# Antibody substitutions against a pyridoxamine 5'-phosphate oxidase family protein

The target is a pyridoxamine 5'-phosphate oxidase family protein from a Thermoleophilaceae bacterium.

Target sequence: MAAANLAELPGWARELLERSPVGHLSYLDDRGRPRVLPVTFAVVGEDLWTAIDQKPKRKPADKIARVRYLRRRPQAALCVDHYEDDWSRLAWVQVMASVEVSEAAGGEGSSGLEALRAKYGHYVDDPPDGPFLSLRPERVLCWRASED

Starting antibody Fv, numbered sequentially along each chain: VH: DVQLQESGPSLVKPSQTLSLTCSVTGDYGGHDYWSWIRKFPGNRLEYMGYVNDSGKTGYNPSLKSRISITRDTSKNQYYLDLNSVTTEDTATYYCANLQLGYWGQGTLVTVSA VL: DIVLTQSPATLSVTPGNSVSLSCRASQSIKGALHWYQQKSHESPRLLIKATSILNSGIPSRFSGSGSGTDFTLSINSVETEDFGMYFCQQFGTSPSTFGGGTKLEIK

This is the structural model for those sequences.
């Protein structure tokens, strides 16, 4: 199935995005080569938010490079899946998105940071510093094995 | 969908340990903060604490000396033990995954001699 | 502990009208507040996450706003299924705490 935004997704696909603790974010480096890494993320209305600094003690140079790549080529994909050995229960959602880099750790009520803190207990007392990525979906694909 | 169901005694005598089980079905893995909340007569809710997949806990300081929350991932269950109960512990007890917004149906536990 | 004060304690409304429910925190919790609905003999139902994020499956007539210490749940054009108790919960400071609730009832 293909959709233009999150609101058009079937309930199971939306639940998969909200429930899953890990997504796989892909983007292009400055030579156009693909990069992919696991990220924490949260749904915020029609957007997806993730922090660039997902792990403590990450080197500043890595953060700066990732910001540079995404600012130059502000397109990314996020893949979220469910795998188990009962293959009749397999599912995935792939979100192709435009990306905005945000220093949204500003004043009170930052919805992206608070959504991450709501989803991940570790972030309540040790929130990510930012910067953040706001992913605006442009095309969403989803599939589950039970839809044949 | 994740479904949670509480089980355990409905009547406990003062000074005993209240022990409840939360059985989890439909778990898709990953979200690992499993909480206990109770609702007193008069509709006051109290967050009791949580346990995560690695066994780390966080307890309400008001209960810290009496509470233990544990889990058995092989059975998809987690447990509440509340020691040295009094009639003030009479409440409806819920298990919940607050990240997903799913709560069990609740079980009333009365503490009475 | 952070005290959440909900007002009014009871709110009577004719279906079709709009209402606002207040939750005030004793100190800043930034945006770390959830809203729940609980009907008689049911479990709490999560409506709004983190101040303003509509939970999946919740009707768009529900919305949340606020920050810091003052938060509002709004219901545009109340429907008969909306009657019941509403609670706020803060998760910004340990331990998490709940408000005393607002009862929404038919006028």
């Amino acid at each position: 199935m293909a959709a233009a935004n999150l609101a058009e997704l079937p309930g199971w696909a939306r639940e998969l995005l909200e429930r899953s603790p890990v997504g796989h974010l892909s983007y292009l480096d400055d030579r156009g080569r693909p990069r992919v890494l696991p990220v924490t993320f949260a749904v915020v209305g029609e957007d997806l938010w993730t922090a660039i600094d997902q792990k403590p003690k990450r080197k500043p140079a890595d953060k700066i490079a990732r910001v540079r790549y995404l600012r130059r080529r502000p397109q990314a994909a996020l893949c979220v899946d469910h795998y188990e050995d009962d293959w009749s229960r397999l599912a995935w959602v792939q979100v192709m998105a435009s990306v905005e880099v945000s220093e949204a750790a500003g004043g009170e009520g930052s919805s992206g940071l608070e959504a991450l803190r709501a989803k991940y207990g570790h972030y309540v007392d040790d929130p990510p510093d930012g910067p953040f990525l706001s992913l605006r979906p442009e095309r969403v694909l989803c599939w589950r094995a039970s839809e044949d | 969908d994740v479904q949670l169901q509480e089980s355990g005694p409905s009547l406990v005598k003062p000074s005993q340990t209240l022990s409840l089980t939360c059985s989890v079905t439909g778990d898709y893995g990953g979200h690992d903060y499993w909480s206990w909340i109770r609702k007193f007569p008069g509709n006051r809710l109290e967050y009791m604490g949580y346990v995560n997949d690695s066994g780390k806990t966080g307890y309400n300081p008001s209960l810290k000396s009496r509470i233990s929350i544990t889990r058995d991932t092989s059975k998809n269950q987690y447990y509440l033990d509340l020691n040295s109960v009094t009639t003030e512990d009479t409440a409806t007890y819920y298990c919940a995954n607050l990240q997903l917004g799913y709560w069990g149906q609740g079980t009333l536990v009365t503490v009475s001699a | 502990d952070i005290v959440l004060t909900q007002s009014p304690a009871t709110l009577s409304v004719t279906p079709g009208n709009s209402v606002s429910l207040s939750c005030r925190a004793s100190q800043s919790i930034k945006g770390a507040l959830h809203w729940y609905q609980q009907k008689s003999h049911e479990s709490p139902r999560l409506l709004i996450k983190a101040t303003s994020i509509l939970n999946s499956g919740i009707p768009s007539r529900f919305s949340g706003s606020g920050s810091g210490t003052d938060f509002t749940l709004s219901i545009n054009s109340v429907e008969t299924e909306d009657f019941g108790m509403y609670f706020c919960q803060q998760f910004g400071t340990s331990p998490s705490t709940f408000g005393g609730g607002t009862k929404l009832e038919i006028k």

Every structure and outcome described here is a computed prediction, and none has been measured.

## Trial 1: Heavy-chain Tyr28 and light-chain Ala50

The first trial puts glutamine in place of heavy-chain Tyr28, in CDR-H1, and lysine in place of light-chain Ala50, in CDR-L2. The starting design has no reliable placement on the target, so neither old residue has identifiable partners.

Predicted binding after these substitutions is weaker, and the starting design remains the current lead. The variant also fails to settle on the target, leaving no trustworthy contacts to explain the loss.

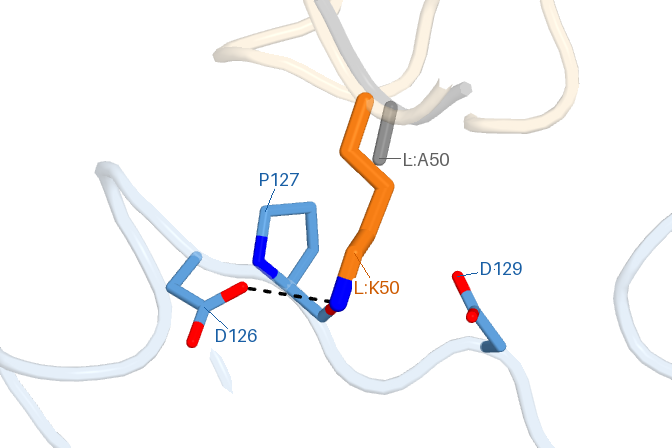
Lysine (orange) in place of light-chain Ala50 (gray), with target Asp126, Pro127 and Asp129 (blue) and the old binder laid onto the new pose. Only one of the repeated predictions is pictured each time, with dashes for its possible hydrogen bonds; the text counts only contacts that most of the models share.

## Trial 2: Heavy-chain Tyr28

Phenylalanine in place of heavy-chain Tyr28, which has no assignable contacts, keeps the ring and removes the hydroxyl.

The predicted effect is to weaken binding, so tyrosine stays. Both replacements tried here lack the phenolic hydroxyl, but with the pose still uncertain, its role cannot be read from the structure.

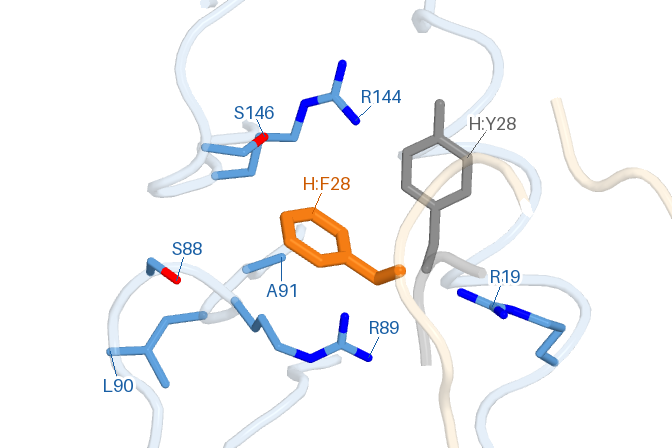
Phenylalanine in place of heavy-chain Tyr28, with the old binder laid onto the new pose and target residues including Arg19, Arg89 and Arg144.

## Trial 3: Heavy-chain Gly29, Tyr33, Leu100 and Tyr102

The heavy chain receives tryptophan in place of Gly29 and glutamate in place of Tyr33 in CDR-H1, with histidine in place of Leu100 and asparagine in place of Tyr102 in CDR-H3. None of the old residues has a dependable position against the target.

In the calculations, this set is predicted to strengthen binding, and it becomes the current lead. An interface now emerges. Heavy-chain Trp29 lies against target Leu16, Arg19, His82 and Ala91, heavy-chain His100 rests on target Glu18 and Arg19, and heavy-chain Asn102 hydrogen-bonds to that same arginine. Heavy-chain Glu33 finds no regular partner.

An indole offers a broad packing surface that glycine lacks, and surrounding target Arg19 plausibly anchors the antibody. The substitutions arrive together, however, so none can take sole credit.

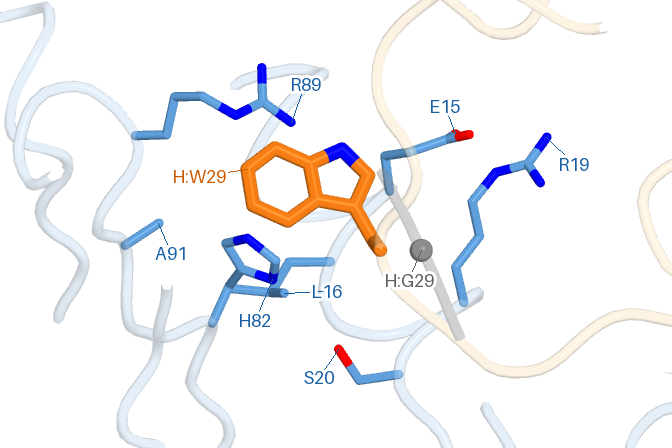
Tryptophan in place of heavy-chain Gly29, with the old binder laid onto the new pose and target residues including Leu16, Arg19, His82 and Ala91.

## Trial 4: Light-chain Ala50

Glycine in place of light-chain Ala50 removes the methyl group from a residue that sits against target Glu114.

With this substitution, binding is expected to be severely compromised, and alanine is retained. The variant no longer docks in a dependable way. Glycine both removes packing surface and frees the backbone, and either could unsettle CDR-L2.

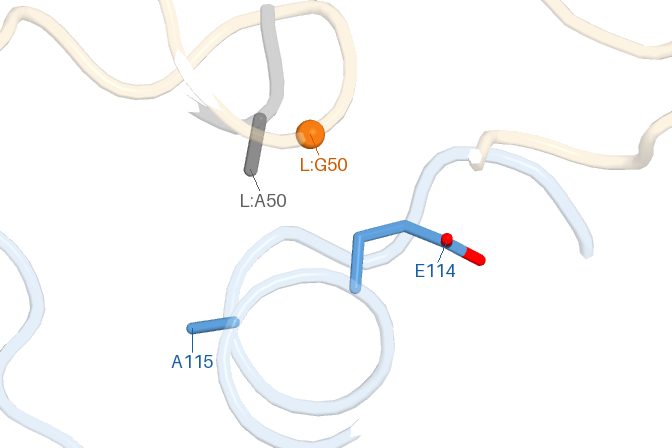
Glycine in place of light-chain Ala50, with target Glu114 and Ala115.

## Trial 5: Heavy-chain Asp27 and His31

In CDR-H1, glutamine goes in place of heavy-chain Asp27, which only grazes target Arg89, and asparagine in place of heavy-chain His31, which leans on target Pro21.

With the pair in place, the antibody is predicted to bind better, and both substitutions join the current lead. Heavy-chain Gln27 hydrogen-bonds to target His82, while heavy-chain Asn31 keeps the proline contact. Heavy-chain Trp29 exchanges its packing against target His82 for target Ser20. The longer, neutral glutamine may reach a partner that aspartate cannot, though its contribution is not separated from the asparagine's.

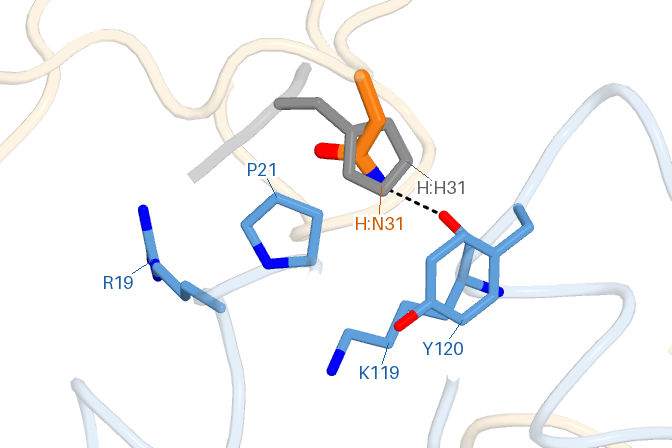
Asparagine in place of heavy-chain His31, with target Arg19, Pro21, Lys119 and Tyr120.

## Trial 6: Heavy-chain His100 and light-chain Ile53

Here tyrosine goes in place of heavy-chain His100, which rests on target Arg19. Serine goes in place of light-chain Ile53, a CDR-L2 residue nestled against target Val44 and Ala115.

Modelled binding after these changes is weaker, and neither is kept. Heavy-chain Tyr100 still lies against target Arg19 and adds a hydrogen bond to its backbone, but light-chain Ser53 merely skims target Val43 and Gly45. A small polar side chain covers a nonpolar patch poorly, so the lost isoleucine packing is the likelier cause, although the tyrosine could also contribute.

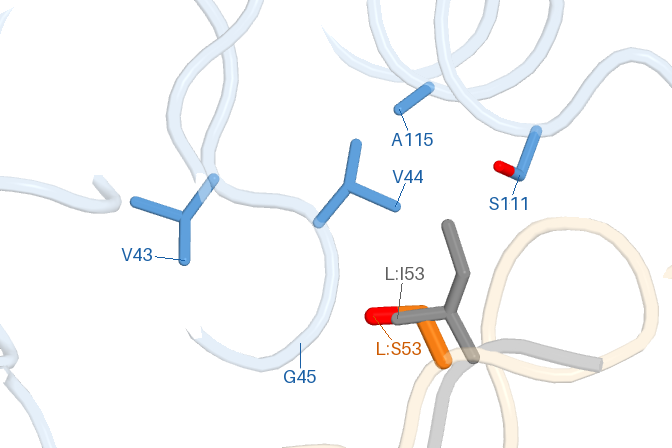
Serine in place of light-chain Ile53, with target Val43, Val44, Gly45, Ser111 and Ala115.

## Trial 7: Heavy-chain Ser54

Aspartate in place of heavy-chain Ser54 adds a negative charge at a CDR-H2 position with no consistent target contact.

What this does to predicted binding is weaken it, so serine stays. The aspartate finds no partner on the target either, and the contacts do not explain the result.

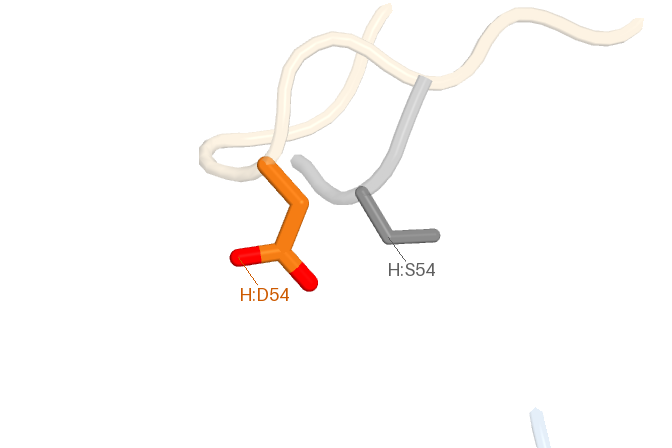
Aspartate in place of heavy-chain Ser54, with no target residue near enough to draw.

## Trial 8: Light-chain Ser56

Threonine goes in place of light-chain Ser56, a CDR-L2 residue that brushes target Glu18.

The calculations predict essentially unchanged binding, and the current lead keeps its serine. Threonine does form a hydrogen bond to target Glu18. Such a bond may gain little if it only replaces bonds that both groups would otherwise make with water.

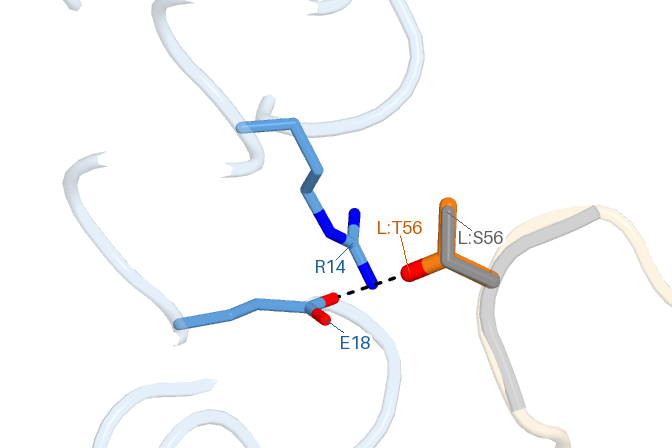
Threonine in place of light-chain Ser56, with target Arg14 and Glu18.

## Trial 9: Heavy-chain Gln99 and light-chain Ser28 and Ala50

This trial puts tyrosine in place of heavy-chain Gln99, which hydrogen-bonds from CDR-H3 to the backbone of target Lys119. It also puts arginine in place of light-chain Ser28, a CDR-L1 residue without a regular target partner, and histidine in place of light-chain Ala50, which meets target Glu114.

If these substitutions were made, the prediction is that binding would be badly impaired, and all are dropped. The antibody loses its well-defined pose, so no new contacts can be assigned. Losing the glutamine's hydrogen bond or crowding the alanine's site could each be responsible. Every replacement of light-chain Ala50 so far accompanies a loss, consistent with a snug site, but only glycine is tested alone.

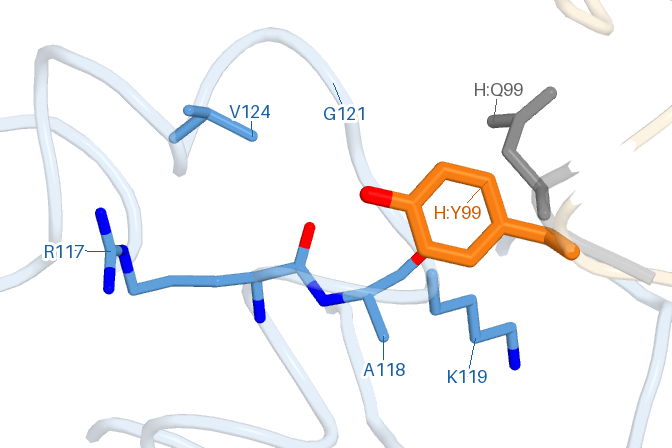
Tyrosine in place of heavy-chain Gln99, with the variant laid onto the earlier design's pose beside target Arg117, Ala118, Lys119, Gly121 and Val124.

## Trial 10: Heavy-chain Gln27 and Trp29 and light-chain Ser96

Aspartate in place of heavy-chain Gln27 and glycine in place of heavy-chain Trp29 restore two starting residues, alongside lysine in place of light-chain Ser96 in CDR-L3. The glutamine hydrogen-bonds to target His82, the tryptophan covers target Leu16, Arg19 and Ser20, and the serine has no lasting target contact.

With these in place, the antibody is predicted to bind worse, and the current lead stands. Heavy-chain Asp27 only grazes target Arg19 and His82, heavy-chain Gly29 just reaches target Pro21, and light-chain Lys96 has no steady partner. Heavy-chain Asn102 also loses its hydrogen bond to target Arg19, suggesting that CDR-H1 packing helps position the arginine for CDR-H3.

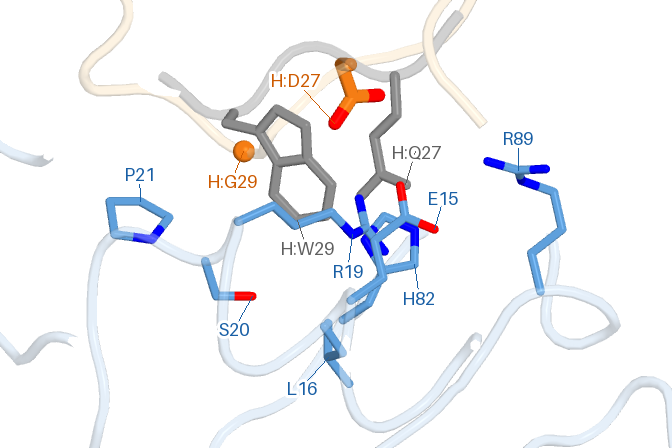
Glycine in place of heavy-chain Trp29 and aspartate in place of heavy-chain Gln27, with target residues including Leu16, Arg19, Ser20, Pro21 and His82.

## Trial 11: Heavy-chain Asn52 and light-chain Pro95 and Ser96

Serine goes in place of heavy-chain Asn52 in CDR-H2, while CDR-L3 takes leucine in place of light-chain Pro95 and lysine in place of light-chain Ser96. None of the old residues consistently touches the target.

Computed binding after these substitutions is stronger, and all three enter the current lead. The new residues make no steady target contacts either, so any explanation, such as altered loop shape, is conjecture. The same lysine has now appeared in both a losing and a winning combination, and its own effect is unknown.

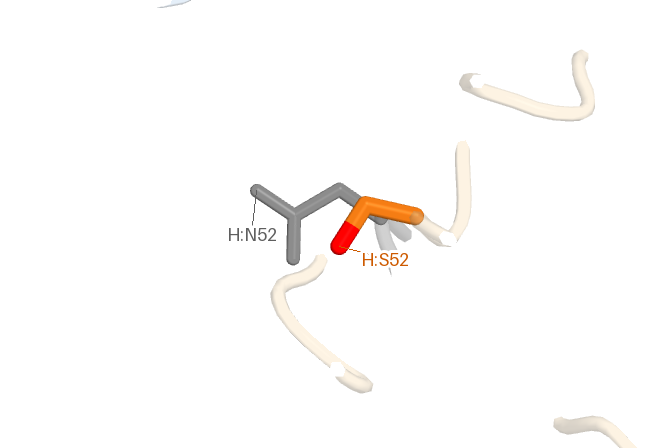
Serine in place of heavy-chain Asn52, with no target residue close enough to show.

## Trial 12: Light-chain Gly31 and Ser94

Alanine goes in place of light-chain Gly31, which lightly touches target Glu114 from CDR-L1. Aspartate goes in place of light-chain Ser94, which skims target Val124 and Asp125 from CDR-L3.

Their predicted effect is to weaken binding greatly, and neither is retained. Light-chain Ala31 now presses against target Glu114, and light-chain Asp94 keeps the serine's glancing contacts, but heavy-chain Gln27 loses its hydrogen bond to target His82. The new carboxylate may repel target Asp125, or the added methyl may nudge the antibody out of position. This trial cannot distinguish the two.

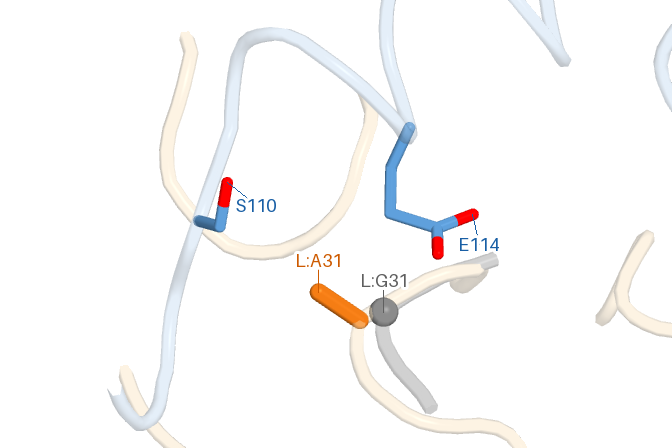
Alanine in place of light-chain Gly31, with target Ser110 and Glu114.

## Trial 13: Light-chain Asn55

Glutamine in place of light-chain Asn55 lengthens a CDR-L2 side chain that has no persistent target contact.

In the calculations, binding comes out about the same, so asparagine stays. The glutamine remains unengaged, as might be expected of so conservative a change. Light-chain Lys49 gains packing against target Ala118, with no evident net benefit.

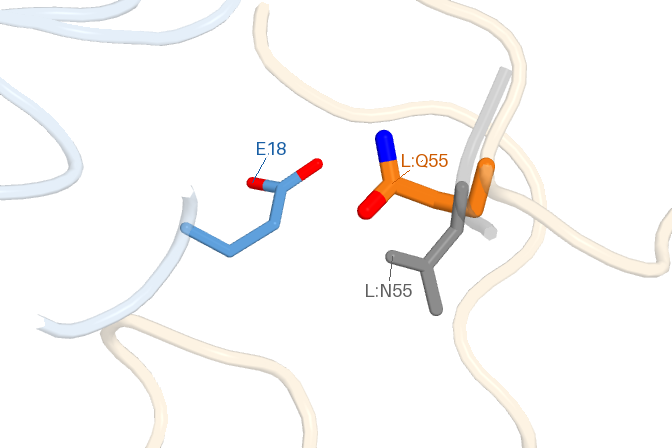
Glutamine in place of light-chain Asn55, with target Glu18.

## Trial 14: Heavy-chain Asp53

Tyrosine goes in place of heavy-chain Asp53, a CDR-H2 residue with no regular partner on the target.

With this substitution, binding is expected to improve, and the variant becomes the current lead. The tyrosine makes no steady target contact itself, but heavy-chain Asn31 gains a hydrogen bond to the backbone of target Lys119. The benefit may therefore be indirect, through adjustment of neighbouring CDR-H1. Removing negative charge may also matter, given the predicted loss when aspartate is added next door in trial 7.

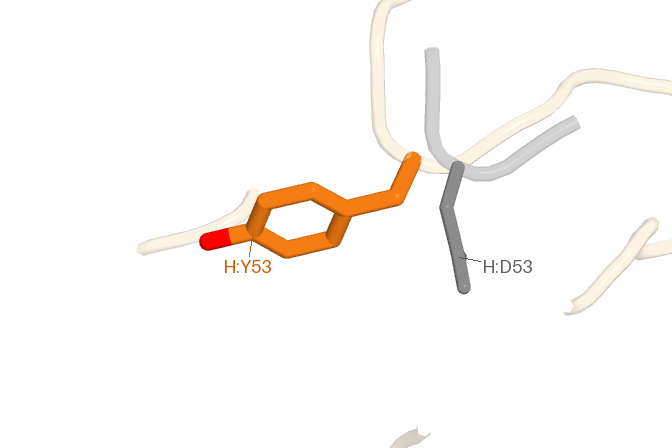
Tyrosine in place of heavy-chain Asp53, with no target residue within drawing range.

## The resulting design and what the predictions favor

The best design overall is the one from trial 14: VH: DVQLQESGPSLVKPSQTLSLTCSVTGQYWGNDEWSWIRKFPGNRLEYMGYVSYSGKTGYNPSLKSRISITRDTSKNQYYLDLNSVTTEDTATYYCANLQHGNWGQGTLVTVSA VL: DIVLTQSPATLSVTPGNSVSLSCRASQSIKGALHWYQQKSHESPRLLIKATSILNSGIPSRFSGSGSGTDFTLSINSVETEDFGMYFCQQFGTSLKTFGGGTKLEIK

It carries forward heavy-chain Gln27, Trp29, Asn31, Glu33, Ser52, Tyr53, His100 and Asn102, with light-chain Leu95 and Lys96. Its predicted binding is far better than that of the starting design, and its interface is confidently modelled.

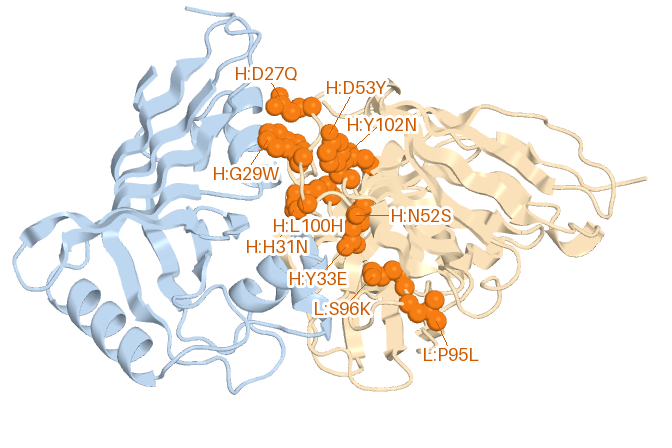
The whole final complex, with the target in pale blue, the antibody in pale orange and the side chains that differ from the start as orange spheres.

On the heavy chain, the predictions favor a large aromatic at position 29, spread over target Leu16, Arg19, Ser20 and Pro21. Target Arg19 is further enclosed by packing from heavy-chain Val2 and His100 and a hydrogen bond from heavy-chain Asn102. Amide side chains suit heavy-chain positions 31 and 99, where they bond to the backbone of target Lys119. Heavy-chain Gln27 belongs to a favorable pair, but its bond to target His82 is not among the final contacts.

On the light chain, they favor a small alanine at position 50 against target Glu114 and, less certainly, a hydrophobic side chain at position 53 against target Val44. Light-chain Ser28 and Lys30 meet target Glu108. Light-chain Lys49 forms a salt bridge with target Glu18, light-chain Phe91 lies on target Arg117 and Ala118, and the backbone of light-chain Gly92 bonds to that arginine, though these last three positions are never varied.

The predictions argue against glycine at light-chain position 50 and aspartate at heavy-chain positions 53 and 54. On the evidence of combined substitutions only, they also discourage removing heavy-chain Trp29 or Gln99, shrinking light-chain Ile53 to serine, enlarging light-chain Ala50, and pairing light-chain Ala31 with Asp94. They favor preserving the packing around target Arg19 and Glu114, while an extra hydrogen bond elsewhere does not necessarily help.